Minibinder design against a bacterial 5'-deoxynucleotidase

An isoleucine on one helix of this bacterial 5'-deoxynucleotidase stands at the middle of a long, largely nonpolar binding site. The starting design is a 90-residue minibinder with two helices joined by an acidic loop. Every structure and binding effect described here is a computational prediction rather than a measurement.

Target sequence: MYHFFAMLSRMKYINRWGLMRNTRSENICEHSLEVALVAHALATIGNQKFGKAYNPERAAMLAVLHDASEIITGDMPTPVKYHSEEIRRAYAEVEDMAVEHLVSMLPEDLRDQYREIMTMSGEEDQTLRPLVKAADKISAVIKCVEERRSGNRDFSQAEQTITQAIRDMGLPEADYFMKEFLPSYGLTIEEQDYTREAGLKFAESSQMVFSKVLQSAQPKRKRRS

Starting binder sequence: DDDDDDDDDDDDERFEESLKKSKKAQEFIQAFQEKIQAYMEDNDDDDDDDDDDDDGFFDGLKKFLKKNEKELLKILKAMKKVLIELLELS

The binder's second helix runs from the target's Pro79 and Val80, past that isoleucine, Ile87, to Val94, Met97 and His101. Its first helix reaches the target's Leu19, Ile71 and Met76. Each variant changes the parent, meaning the best binder so far, and is compared with it.

The first variant combines L72A, L73K and L76F in the second helix. All three leucines touch the target's Ile87, with Leu73 also meeting Glu86, and Leu76 meeting Ala90, Tyr91 and Val94. With these changes, the binder is predicted to hold the target far less firmly, and they are dropped. No reliable pose emerges. Shrinking, charging and enlarging neighboring side chains probably disrupts the nonpolar face, but no single change can be blamed.

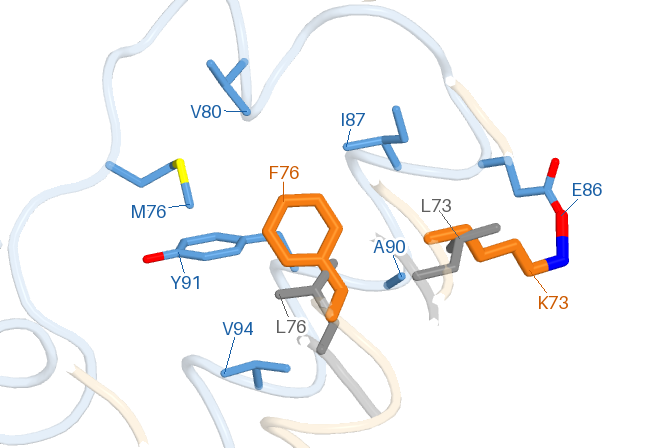
L76F and L73K near the target's Glu86, Ile87 and Tyr91, with old side chains gray, new ones orange and target residues blue. In every panel, a dashed line is a polar contact in that particular model; the text goes by what most predictions agree on, which may be fewer bonds.

F58P replaces a second-helix phenylalanine that rests on the target's Gln157 and Ala158. Applied to this binder, it is predicted to be neutral, so Phe58 stays. The proline lies against the target's Met20, while the binder's Phe57 trades Leu19 for Pro79. These gains and losses may cancel.

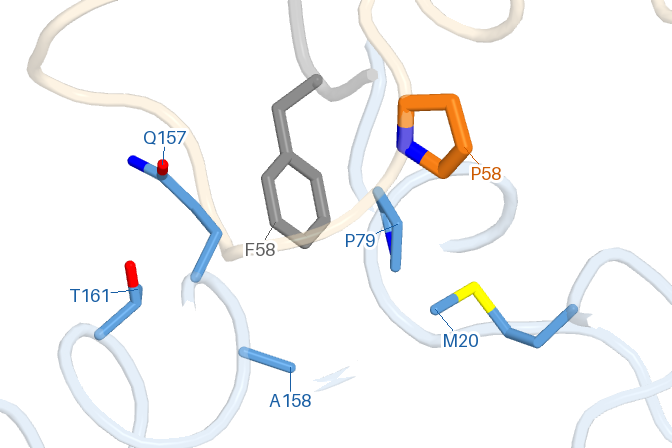
F58P with the target's Met20, Pro79, Gln157 and Ala158.

S22V alters a first-helix serine that only grazes the target's Ile72. The prediction makes it a winner for binding, and it enters the parent. Valine also just brushes Ile72, but the binder's Gln26 gains a hydrogen bond to that residue's backbone, and other contacts come and go along both helices. A nonpolar side chain may help the helix settle here, though its own contact explains little.

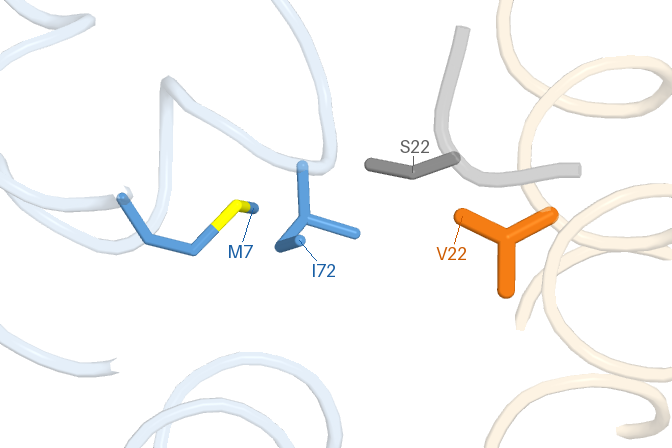
S22V with the target's Met7 and Ile72.

L61R replaces a second-helix leucine nestled against the target's Leu19, Pro79 and Val80. Placed in the parent, it appears strongly unfavorable to predicted binding and is discarded. Arginine finds no lasting contact, and the binder's Phe57 loses Leu19. This nonpolar patch probably offers nothing to compensate for burying a charge.

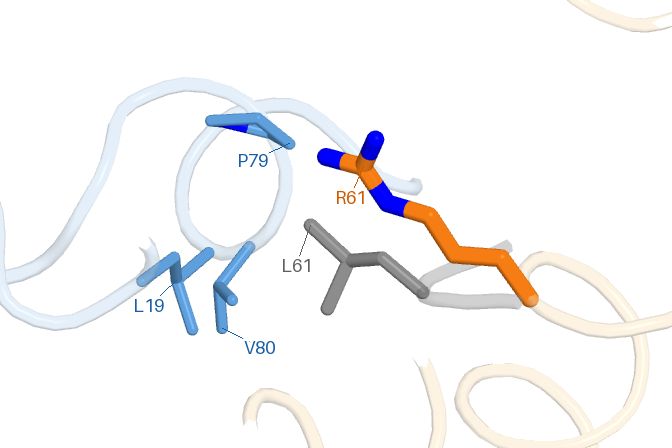
L61R with the target's Leu19, Pro79 and Val80.

D55P changes a loop aspartate at the fringe of the target's Gln157. With it, the modelled binder holds the target about as firmly, and the parent stands. Proline makes the same glancing contact, suggesting that little depends on this side chain.

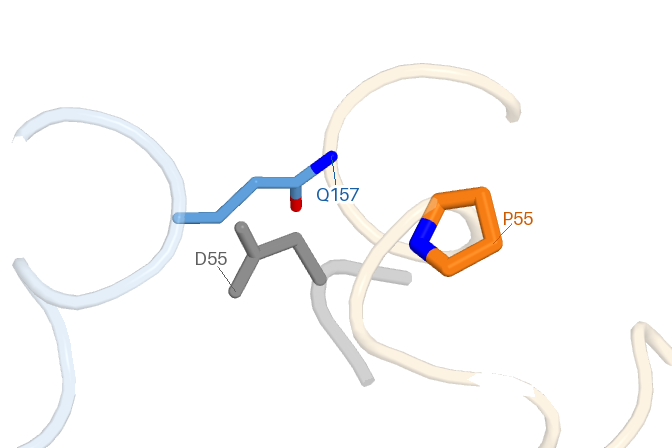
D55P near the target's Gln157, with the old binder laid onto the new pose.

Q37W replaces a first-helix glutamine that hydrogen-bonds to the backbone of the target's Gly18. The change is predicted to be detrimental and is not kept. Tryptophan loses that bond and only skims the target's Leu19, while the binder's Gln26 loses its bond to Ile72. The target's loop backbone seems better served by a slim polar partner than by a bulky ring.

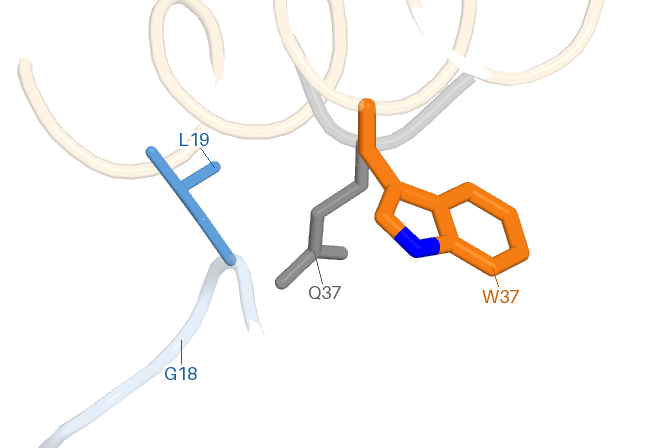
Q37W with the target's Gly18 and Leu19.

K80R swaps a second-helix lysine that lies against the target's Glu93 and forms a salt bridge with it. The computed verdict is neutral, and lysine remains. Arginine reproduces both interactions, so either long, positive side chain apparently serves.

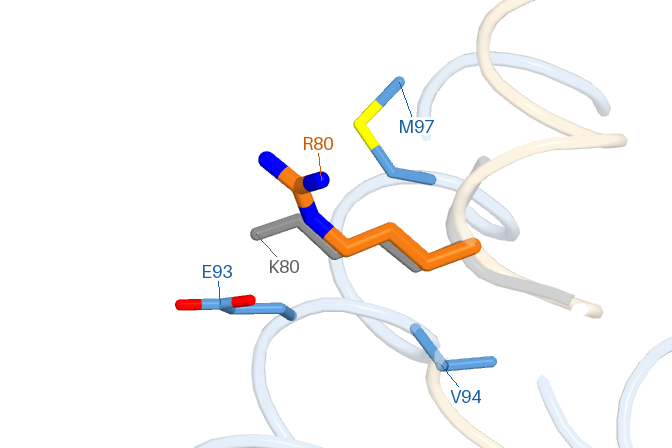
K80R with the target's Glu93, Val94 and Met97.

L65F enlarges a second-helix leucine in contact with the target's Val80 and His83. In the model it seems unfavorable to binding, so it is set aside. Phenylalanine touches the same residues. The contacts do not explain the loss, though the ring may fit less comfortably.

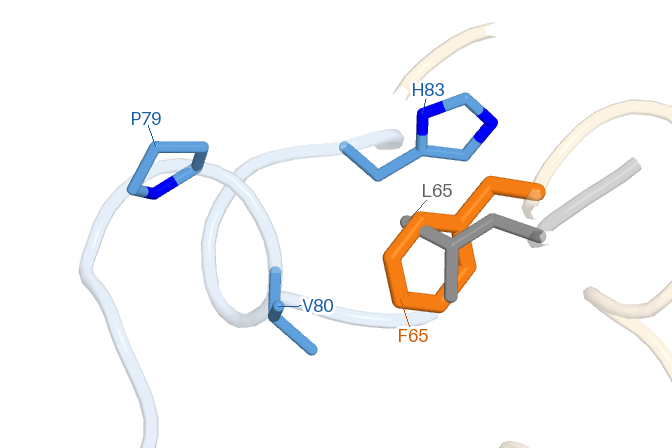
L65F with the target's Pro79, Val80 and His83.

L73N changes the second-helix leucine that covers the target's Glu86 and Ile87. With asparagine there, the binder is expected to hold the target far less firmly, and Leu73 stays. The new side chain hardly reaches either residue, and the binder's Gln26 lets go of the target's Ile72. A short polar group probably leaves Ile87 poorly covered. The earlier loss involving L73K fits a need for a nonpolar residue here, without proving it.

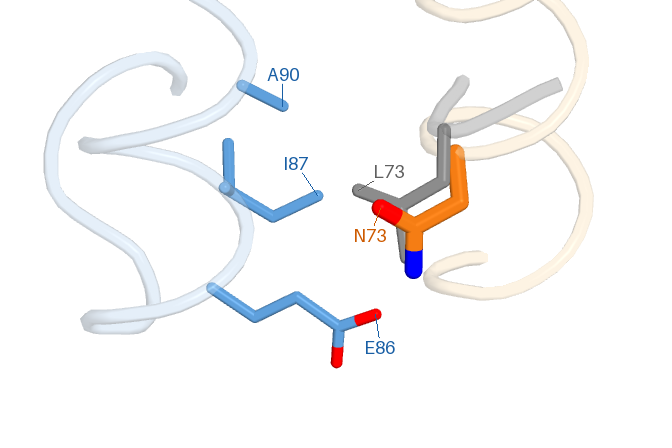
L73N with the target's Glu86, Ile87 and Ala90.

K66N replaces a second-helix lysine that lightly touches the target's His83. It is predicted to be neutral and is not carried forward. Asparagine does form a hydrogen bond to His83, but such a bond may be worth little more than the bonds to water it replaces.

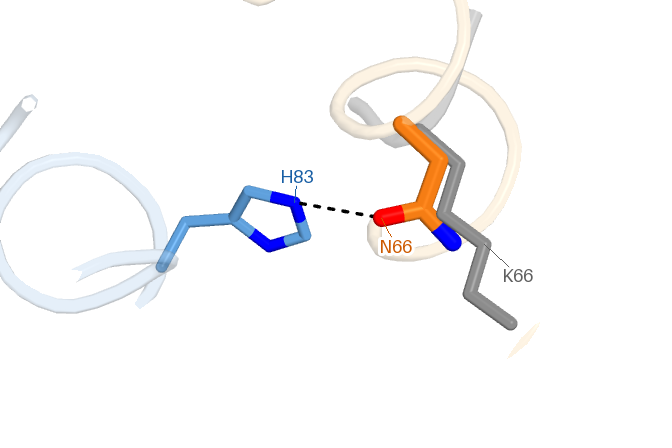
K66N with the target's His83.

Q33M replaces a first-helix glutamine that hydrogen-bonds to the backbone of the target's Asp75. It counts as a predicted winner and joins S22V in the parent. Methionine gives up the bond and settles against the target's Leu19 and Pro77. Covering these nonpolar residues is evidently a good trade in the model, perhaps because it shields them from water.

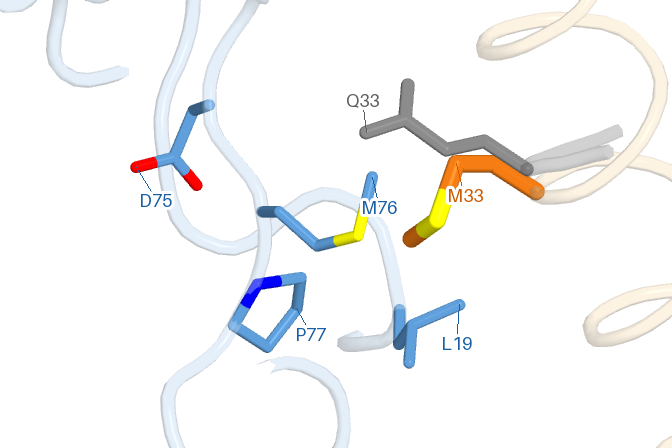
Q33M with the target's Leu19, Asp75, Met76 and Pro77.

D50Q removes a charge from a loop position with no lasting target contact. It seems inconsequential for predicted binding and is left out. Glutamine likewise stays clear of the target.

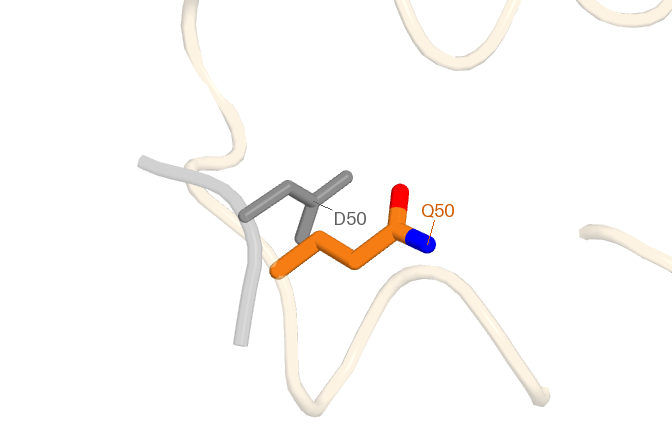
D50Q, with the old binder laid onto the new pose and no target residue close enough to draw.

D8E lengthens an aspartate early in the first helix, away from the interface. With it, the computed hold on the target is about the same, so the parent is unchanged. Glutamate keeps the charge and finds no partner.

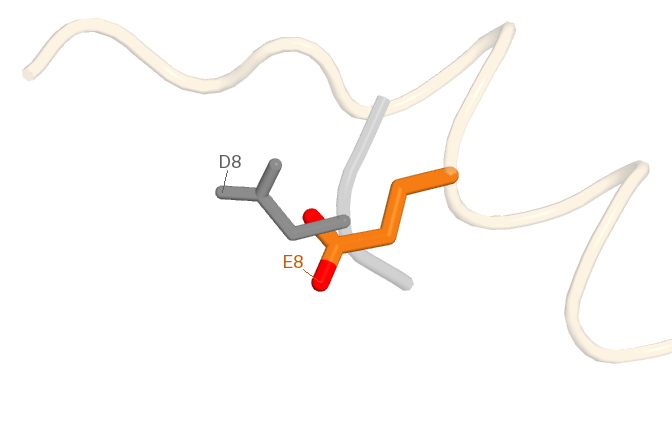
D8E, with no target residue close enough to draw.

D52E makes the same swap in the loop, at another aspartate without a steady partner. It is predicted to be neutral and is not adopted. Glutamate forms no persistent contact, and the binder's Phe58 slips off the target's Pro79 at no apparent cost.

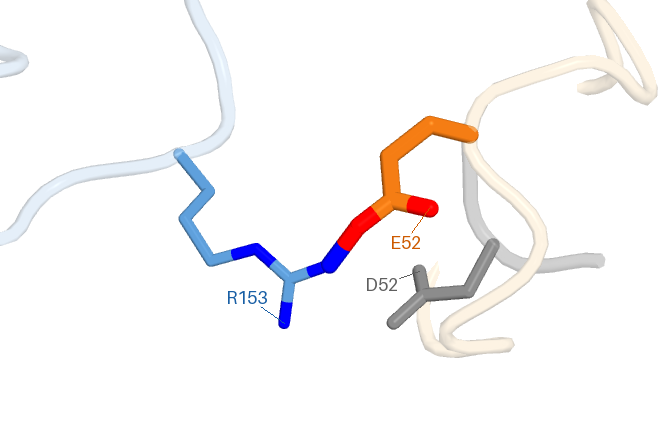
D52E near the target's Arg153, with the old binder laid onto the new pose.

L72M replaces a second-helix leucine that leans on the target's Ile87. The prediction marks it a heavy loser for binding, and it is rejected. Methionine still touches Ile87, but the pose shifts and the first helix picks up contacts with the target's Gly18, Ile72 and Met76. Those gains do not explain the loss. One possibility is that a flexible, unbranched side chain anchors the second helix poorly.

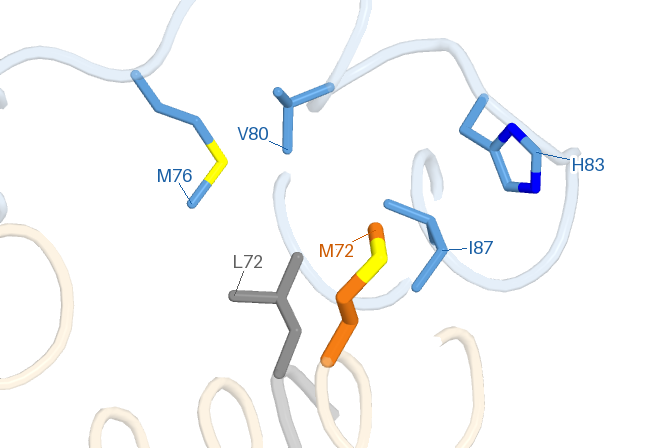
L72M with the target's Met76, Val80, His83 and Ile87.

F15N changes a first-helix phenylalanine that touches the target's His3 in the starting design but has no stable contact in the current parent. It appears inconsequential for modelled binding, and Phe15 is retained. Asparagine also finds no partner, suggesting that this position now lies outside the interface.

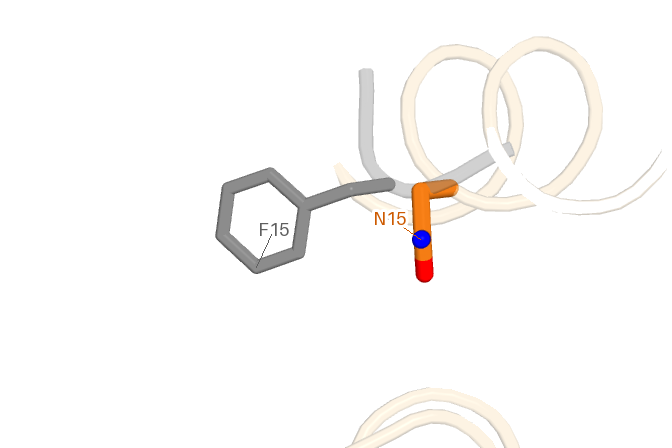
F15N, with the old binder laid onto the new pose and no target residue close enough to draw.

F15Y, D54S and L72F are made together. The binder's Phe15 and loop residue Asp54 have no lasting target contact, while Leu72 rests on the target's Ile87. With these changes, the binder is predicted to hold the target more firmly, and all three are kept. Tyr15 and Ser54 remain unengaged, but Phe72 spans the target's Met76, Val80, Ile87 and Tyr91, and the binder's Ile36 gains Val80. A rigid ring may fill this nonpolar hollow better than leucine or methionine. That makes L72F the likeliest contributor, although no variant isolates it.

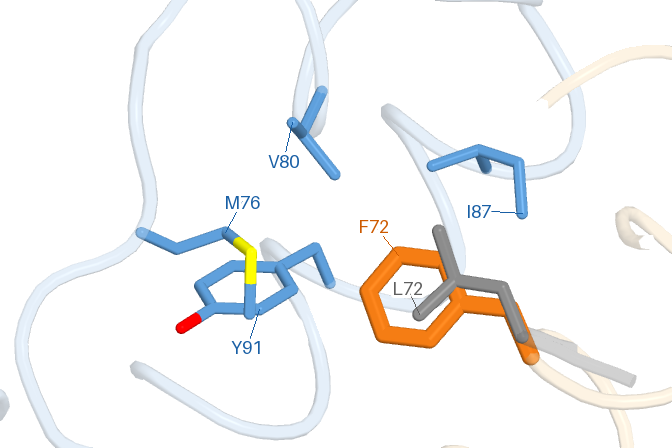
L72F with the target's Met76, Val80, Ile87 and Tyr91.

This variant is the best overall and carries F15Y, S22V, Q33M, D54S and L72F. Its predicted binding is far better than that of the starting design, and its interface is modelled with confidence.

Final binder sequence: DDDDDDDDDDDDERYEESLKKVKKAQEFIQAFMEKIQAYMEDNDDDDDDDDDDSDGFFDGLKKFLKKNEKEFLKILKAMKKVLIELLELS

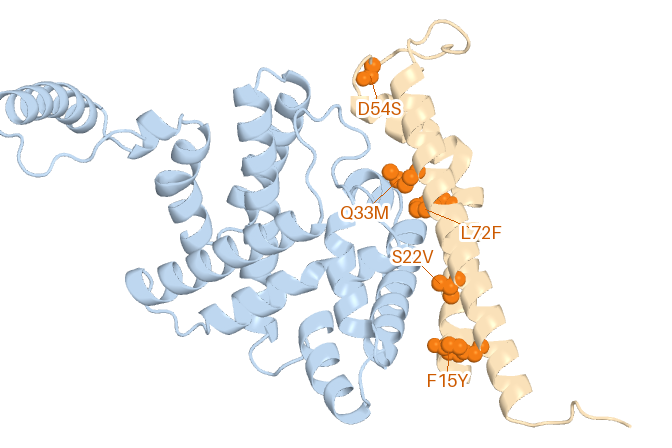
The final complex, with the target pale blue, the binder pale orange and side chains that differ from the start as orange spheres.

Against this target, the predictions favor a continuous nonpolar face on the binder's second helix. Leu61 covers the target's Leu19, Pro79 and Val80, Leu65 meets Val80 and His83, and Leu73 covers Ile87. Beside them, position 72 appears to suit phenylalanine, with the caveat that it arrives alongside other changes. The binder's Leu76, Met79 and Leu83 extend this face toward the target's Tyr91, Val94 and Met97, though none is tested alone.

On the first helix, the predictions favor valine over serine at 22 and methionine over glutamine at 33. The binder's Gln26 and Gln37 supply hydrogen bonds to the target backbone at Ile72 and Gly18, and either lysine or arginine at 80 pairs with the target's Glu93. The changes tried singly in the loop and at binder positions 8, 15, 58 and 66 make little computed difference. The predictions argue most strongly against arginine at 61, asparagine at 73 and methionine at 72, and also against bulky rings at 37 and 65.